Engineer: The target is a DUF2141 domain-containing protein from Flavobacteriia, possibly just one domain of it, and the binder is a 74-residue minibinder.

Target sequence: MRTLAIIFALFITGFTSNAQETAKDTTGTISVEILNVTSDNGKMVYGIYTQESFMKKPVFSKNAKIENGKSVVTFTDVPKGEYAVICFHDKNDNDKMDFETNGMPQEDYGVSNNKLNPFGPPVWNDGKFTFDGHEKVITIRL

Starting design: DEELLREYRRQVKEFFRDFFEDNERKIRELSPEERRRMAEEYVELIDEIEESEDLKEIMRLWWRHFMKFIRMLQ

This is the structural model for those sequences.
């Protein structure tokens, strides 16, 4: 009798929409701003990455205009979690980071926390931040 | 400068150790053949940076091999 009551109570408690409401309440807004774009030509491309997706396909991506050397983008409905932001100045409007034949990036890019590796690729541990699912504003310098 | 070259080579090795750790789950999901190609690519990188005496070349090798690993893990 106690075992059946425990299972039944856990089933009822587990069925309540509180878990889904909690999951919904754990999404929020990340805004990214860049204040030092060298020209207004082209656009900024923003990617939000997880550890596993880092430098691959971003889990969220948006483009934004550049006006007076500045660009701002807002991502809504972002789950809480650990992320990094990478942005680049797409000067030729092809939606891709261009590379020289030797593998080096041709475009200005930035990373969250502004810890850009000046000699090699970006590092996940330098760019990562914890998002609590509410609201975060990130300033990136190119 | 020989000391700066040694420091760069050390940073490349540390970077990829951390990179492989960060991607451990995805690497385990690769086929044995794909993992072998990744290991061969890393050995090639190490050989190339040990032979290079040019910091700019080490930077190019670092980026080139990084992008190859990224493509293997996509």
């Amino acid at each position: 009798m106690r075992t059946l009551a425990i299972i039944f109570a856990l089933f009822i408690t587990g069925f309540t929409s509180n878990a889904q409401e909690t999951a919904k309440d754990t999404t929020g807004t990340i805004s990214v701003e860049i204040l030092n774009v060298t020209s207004d030509n082209g656009k900024m491309v923003y990617g939000i990455y997880t550890q596993e997706s880092f430098m691959k396909k971003p889990v969220f991506s948006k483009n934004a205009k550049i006006e007076n050397g500045k660009s701002v983008v807002t991502f809504t409905d972002v789950p809480k979690g650990e992320y990094a932001v990478i942005c680049f100045h797409d000067k030729n409007d092809n939606d891709k980071m261009d590379f020289e034949t030797n593998g080096m990036p041709q475009e200005d890019y930035g990373v969250s926390n502004n810890k850009l590796n000046p000699f090699g690729p970006p590092v996940w541990n330098d760019g990562k931040f914890t998002f609590d699912g509410h609201e975060k504003v990130i300033t990136i310098r190119l | 400068d020989e000391e700066l070259l040694r420091e760069y080579r050390r940073q490349v090795k540390e970077f990829f150790r951390d990179f492989f750790e960060d991607n451990e789950r995805k690497i385990r999901e690769l086929s044995p053949e794909e993992r072998r190609r990744m290991a061969e690519e890393y050995v090639e990188l190490i050989d190339e940076i040990e032979e290079s005496e040019d910091l700019k070349e080490i930077m190019r090798l670092w980026w080139r091999h990084f992008m190859k690993f990224i493509r293997m893990l996509q």

How does this design sit on the target?

Analyst: All structures and binding effects here are computed predictions, not measurements. The binder lays its first and third helices against a site made mostly of loops. From the third helix, M59, W62, W63, F66, M67 and I70 cover a largely nonpolar target surface that includes M55, F99, M104 and the stretch from F119 to P122. Binder R60 rests against target N102 and M104, and the terminal Q74 against target K56.

From the first helix, Y8 lies on target F119, and F15 on target P121 and V123. Further along, binder D22 and N23 hydrogen-bond to target Q51 and K56 respectively, while binder R25 forms a salt bridge with target E52, which binder K26 also touches. This design is our initial baseline.

Engineer: What does M59→L do in the third helix?

Analyst: The modelled interface deteriorates. Leucine lies against target F119 just as methionine does, so the contacts don't explain the loss. Both are nonpolar, which suggests that shape matters here. The baseline keeps methionine.

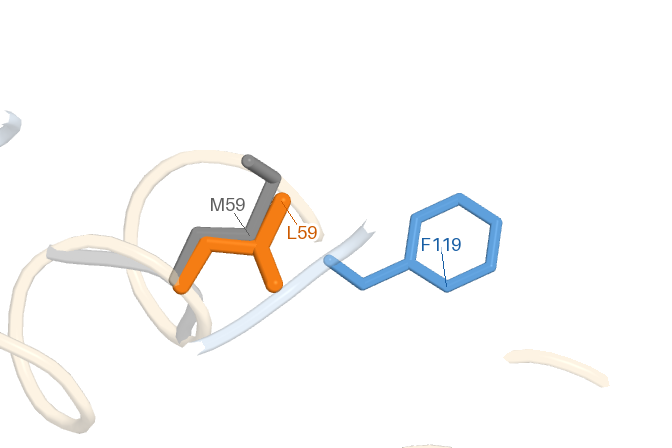
Binder M59→L beside target F119, with the old side chain gray, the new one orange and target residues blue. Each close-up shows one of several predicted models, with close polar atoms joined by dashes; a bond that most other predictions lack is treated as absent in the text.

Engineer: How about F15→L/D22→R/K26→R, all in the first helix?

Analyst: The predicted effect is strongly negative, and the variant has no reliable placement on the target. It removes the ring lying on target P121 and V123 and changes the residues facing target Q51 and E52. With these replacements made together, none can be singled out.

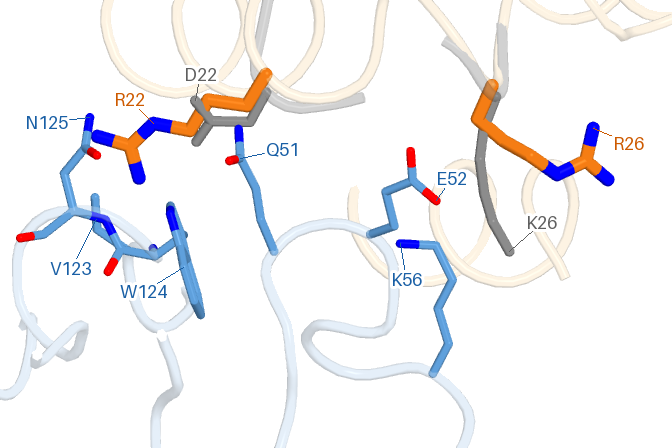
Binder D22→R and K26→R near target Q51, E52 and K56.

Engineer: And Y8→T/F15→L/W63→G?

Analyst: This is predicted to impair binding severely, leaving the binder's position uncertain. In the baseline, W63 reaches across target F99, M104, P105, Y109 and G120 through P122. Glycine offers no side chain and tends to destabilize helices, so it is a plausible culprit, but the rings at binder positions 8 and 15 disappear too.

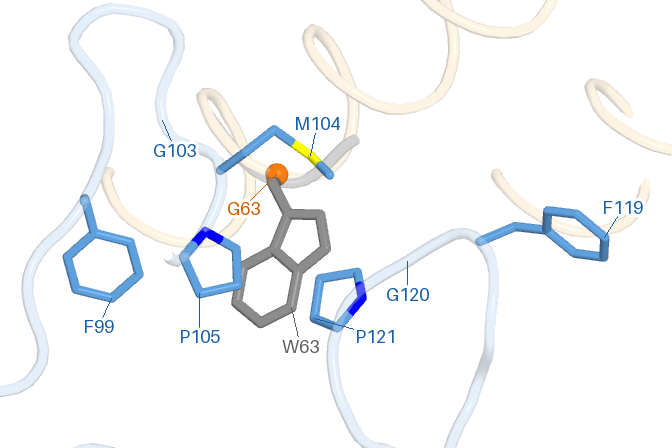
Binder W63→G amid target F99, M104, P105 and P121.

Engineer: What happens with I70→Q, late in the third helix?

Analyst: The modelled interaction gets weaker, and the docking becomes doubtful. Isoleucine sits against target M55 and K56. A polar amide is probably a poorer partner for methionine and the hydrocarbon stem of lysine.

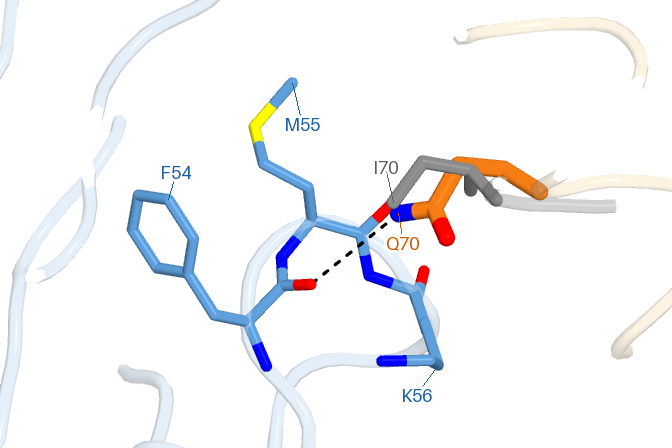
Binder I70→Q beside target F54, M55 and K56.

Engineer: One helical turn earlier, what about F66→L?

Analyst: The modelled interface deteriorates sharply, with no dependable arrangement of the two proteins. Phenylalanine spans target M55 and P121. Leucine is also nonpolar, so the likely problem is the loss of reach and of a flat face for the proline.

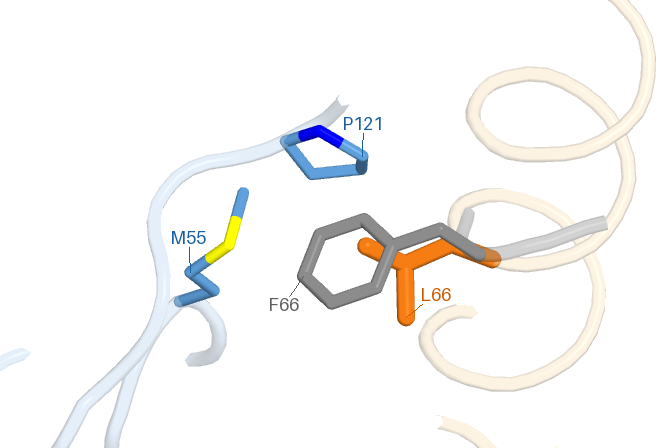
Binder F66→L with target M55 and P121.

Engineer: How does K26→S fare in the first helix?

Analyst: It is predicted to improve binding. Lysine leans on target E52, whereas serine has no persistent target contact, and binder Q74 gains a hydrogen bond to the backbone of target K56. Perhaps the shorter, uncharged side chain relieves crowding or repulsion near that target lysine. K26→S enters the baseline.

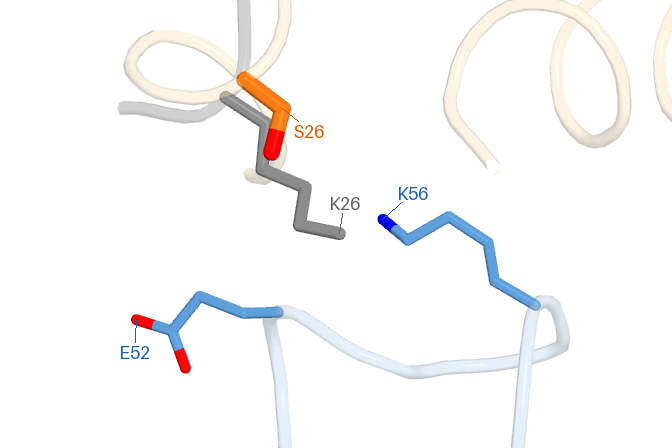
Binder K26→S near target E52 and K56.

Engineer: What does Q11→R do on that baseline?

Analyst: The predicted effect is very negative, and the complex cannot be placed with confidence. The glutamine, in the first helix, makes no lasting contact with the target, so no lost interaction explains this result. The baseline stays as it is.

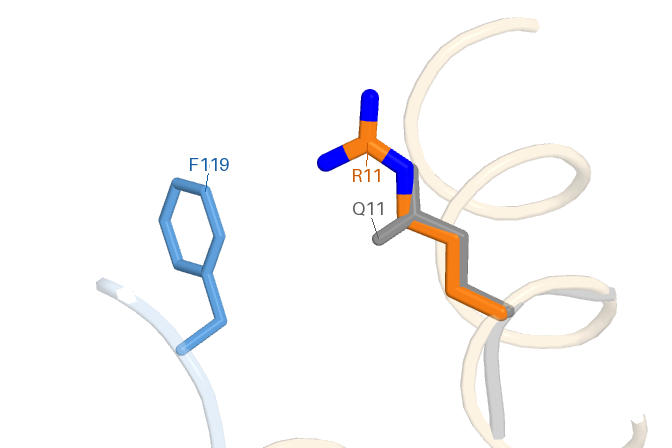
Binder Q11→R near target F119.

Engineer: And W62→R, in the third helix?

Analyst: The modelled interaction gets much weaker, and the binding geometry is unresolved. Tryptophan lies along target F119, G120 and P121, where glycine lets a broad ring approach the backbone closely. A flexible, charged arginine presumably cannot cover that nonpolar surface as well.

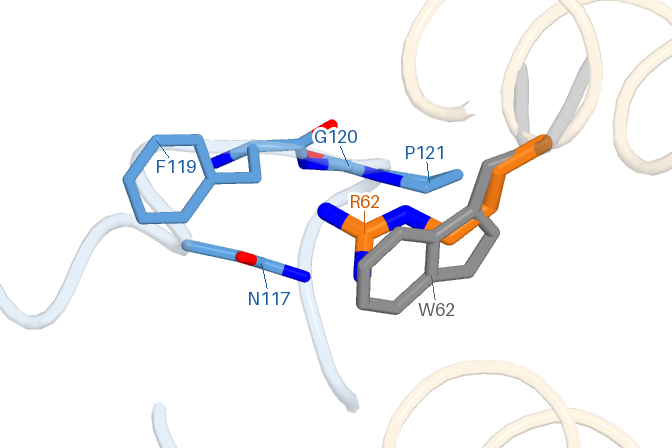
Binder W62→R beside target F119, G120 and P121.

Engineer: What about F15→L/F66→M/M67→R?

Analyst: Together they are predicted to impair binding greatly, and no trustworthy complex emerges. Both phenylalanines bordering target P121 are gone, and a charge replaces the methionine on target F99. Any of these could contribute, although the earlier leucine variant already suggests that binder position 66 is sensitive.

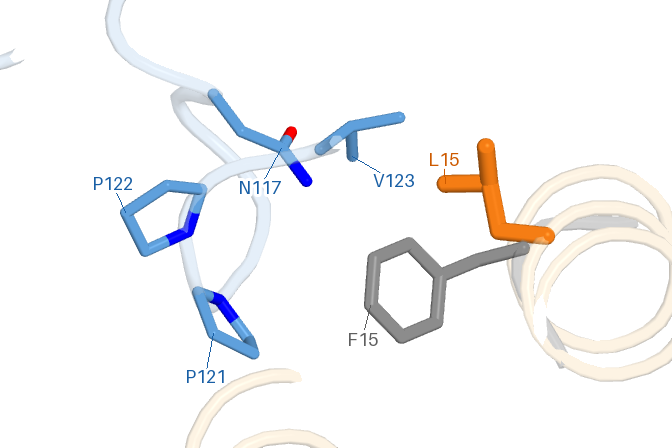
Binder F15→L with target P121, P122 and V123.

Engineer: What does F15→M do by itself?

Analyst: The modelled interface deteriorates drastically, and the binder's placement is again unreliable. This variant isolates position 15: even a long nonpolar side chain does not substitute for the ring on target P121 and V123. Aromatic faces often stack well on proline, which may also bear on the combinations containing F15→L.

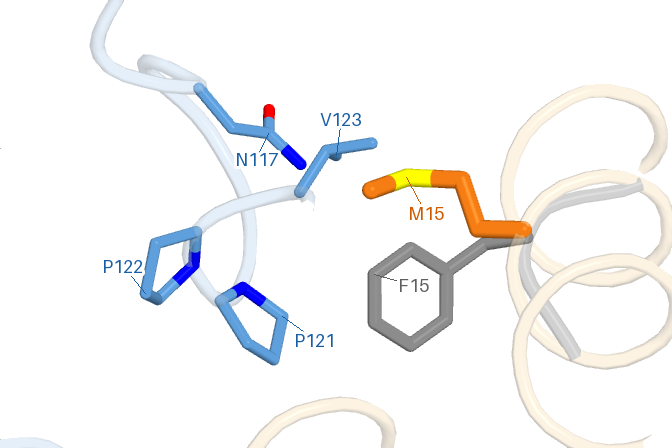
Binder F15→M beside target P121, P122 and V123.

Engineer: How about M67→A in the third helix?

Analyst: The predicted effect is negative. Alanine still touches target F99, but its methyl group probably covers less of the ring than methionine does. Keeping a contact does not guarantee keeping its contribution.

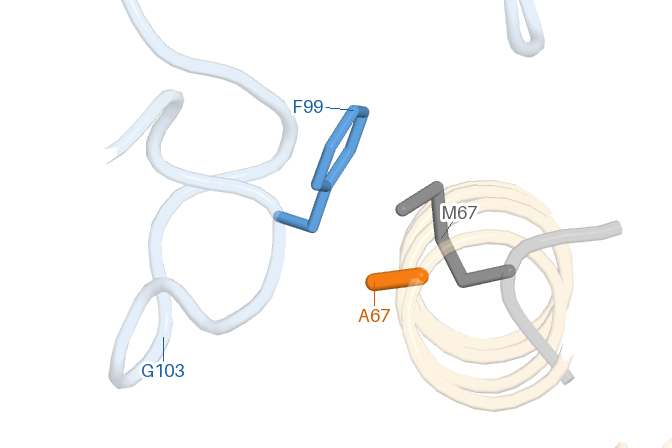
Binder M67→A near target F99 and G103.

Engineer: And L73→A, at the end of that helix?

Analyst: The modelled interface is about as good as before. Leucine only grazes target K56, while the alanine variant hydrogen-bonds to it through the binder backbone. Binder S26 also gains a hydrogen bond to that lysine, and binder D22 settles against target Q51, but binder Q74 loses its bond to the target backbone. These shifts may offset one another. Leucine stays.

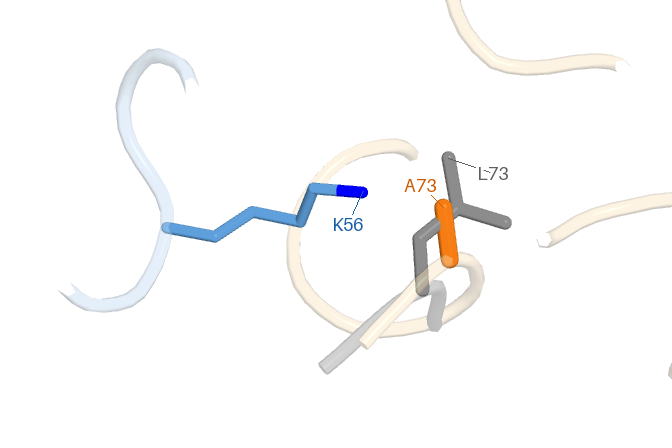
Binder L73→A beside target K56.

Engineer: What comes of F15→M/W62→I/M67→F?

Analyst: The modelled interaction gets far weaker, with no credible docking. The variant gives up the rings at binder positions 15 and 62, both on target P121, and enlarges the residue facing target F99. F15→M alone is already very damaging in the predictions, so this says little about its companions.

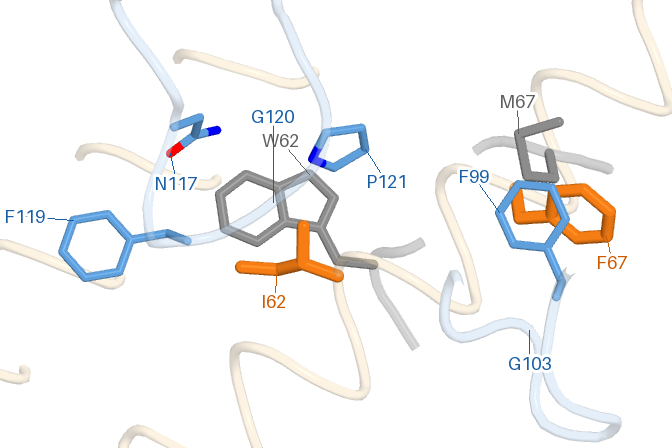
Binder W62→I and M67→F near target F99, F119, G120 and P121.

Engineer: What about D22→M in the first helix?

Analyst: The modelled interface improves. Aspartate hydrogen-bonds to target Q51, whereas methionine lies against Q51 and reaches target F54 and W124. Binder S26 also picks up a hydrogen bond to target K56. Covering those aromatic residues with a flexible nonpolar chain appears to be worth more than the original polar contact. D22→M joins K26→S in the baseline.

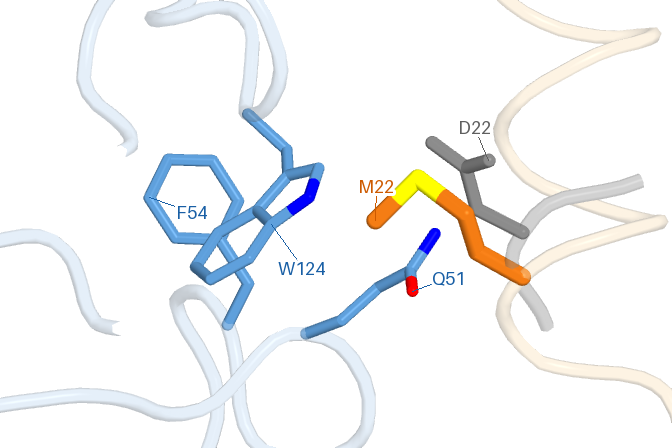
Binder D22→M with target Q51, F54 and W124.

Engineer: And D18→E, a turn earlier?

Analyst: Predicted binding is essentially unchanged. Aspartate has no regular partner on the target, and the longer glutamate merely brushes target N125. Extending the same charge to the rim seems to add little, so aspartate remains.

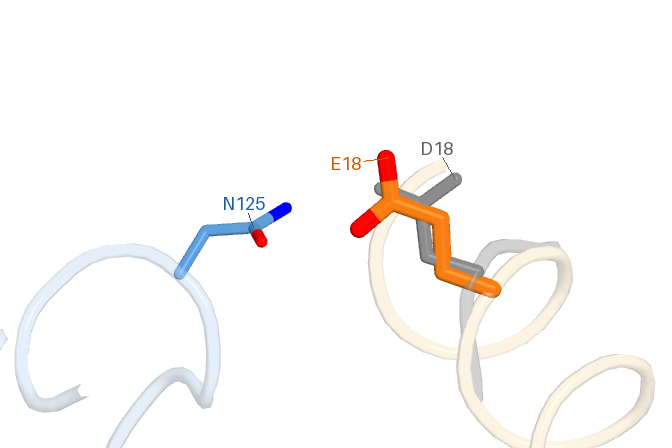
Binder D18→E near target N125.

Engineer: How does R64→K fare in the third helix?

Analyst: The predicted effect is neutral. Arginine skims target N102 and G103, and lysine keeps the positive charge without holding on to either. That marginal contact looks dispensable, and the replacement is not carried forward.

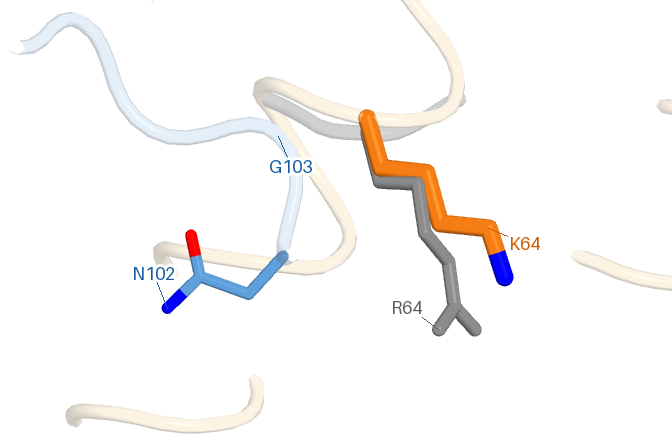
Binder R64→K near target N102 and G103.

Engineer: What happens with M22→E/F66→I/I70→Q?

Analyst: The combination is predicted to impair binding heavily, and where the binder sits becomes unclear. It puts a charge where methionine meets target F54 and W124, and changes both binder residues that cover target M55. Lost nonpolar packing is a reasonable explanation, though the damage cannot be apportioned.

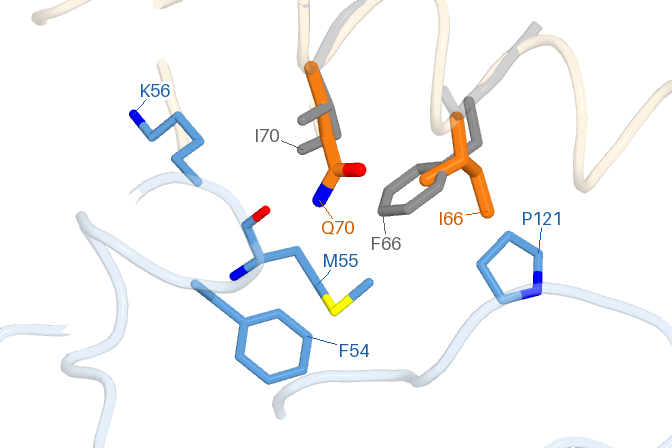
Binder F66→I and I70→Q beside target M55, K56 and P121.

Engineer: And Y8→Q/Q11→R/M59→I?

Analyst: The modelled interaction gets stronger. Glutamine at position 8 keeps tyrosine's contact with target F119, and arginine at 11 lightly touches target N117 and F119, where its predecessor had no stable contact. Isoleucine at 59 retains target F119 and adds target M104, while binder L55 now also meets F119.

All three replacements enter the baseline, and none can take individual credit. Q11→R is strongly negative alone on an earlier baseline, so its predicted effect seems to depend on its surroundings. Perhaps the smaller residue at position 8 makes room for it.

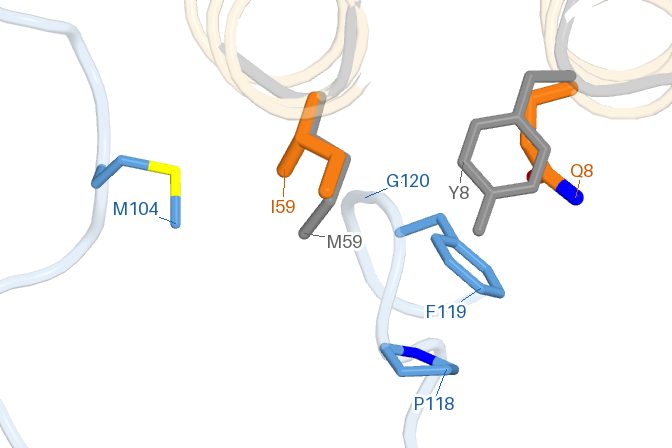
Binder Y8→Q and M59→I around target M104, P118, F119 and G120.

Engineer: Which design comes out best overall?

Analyst: The one carrying Y8→Q/Q11→R/D22→M/K26→S/M59→I. It is predicted to bind far better than the starting design, and its interface is modelled with confidence.

Final design: DEELLREQRRRVKEFFRDFFEMNERSIRELSPEERRRMAEEYVELIDEIEESEDLKEIIRLWWRHFMKFIRMLQ

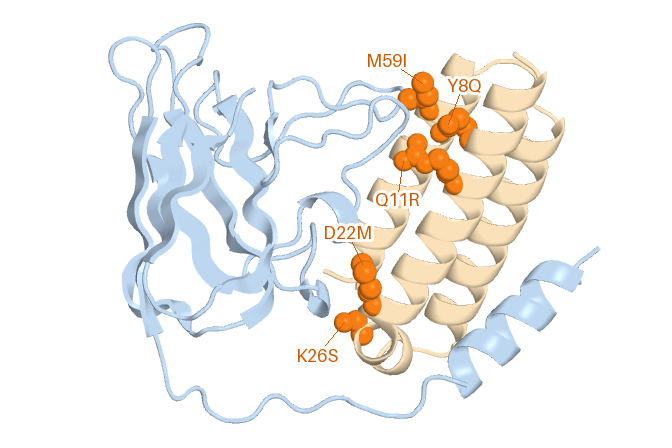
The whole final complex, with the target pale blue, the binder pale orange and side chains that differ from the start shown as orange spheres.

Engineer: So what does this target want from a binder?

Analyst: The predictions favor aromatic rings around target P121, supplied by binder F15, W62, W63 and F66. Single replacements support this at positions 15, 62 and 66. The case for W63, never changed alone, rests on its broad packing and, in the final model, a hydrogen bond to the backbone of target G120.

Around that core, they favor substantial nonpolar side chains: binder M67 on target F99, I70 on target M55 and K56, and M22 on target Q51 and W124. Target F119 is well served by binder Q8, L55 and I59, with R11 nearby, and the replacements there are best treated as a set. At the rim, a small serine is preferred to lysine at binder position 26. Binder R25 keeps its salt bridge to target E52, and binder N23 and Q74 hydrogen-bond to target K56, though those residues are never varied. Binder positions 18, 64 and 73 tolerate the modest changes tried.

The predictions argue against trading the core rings for aliphatic or charged side chains, trimming position 67 to alanine, putting glutamine at 70, or introducing leucine at 59 or arginine at 11 in isolation.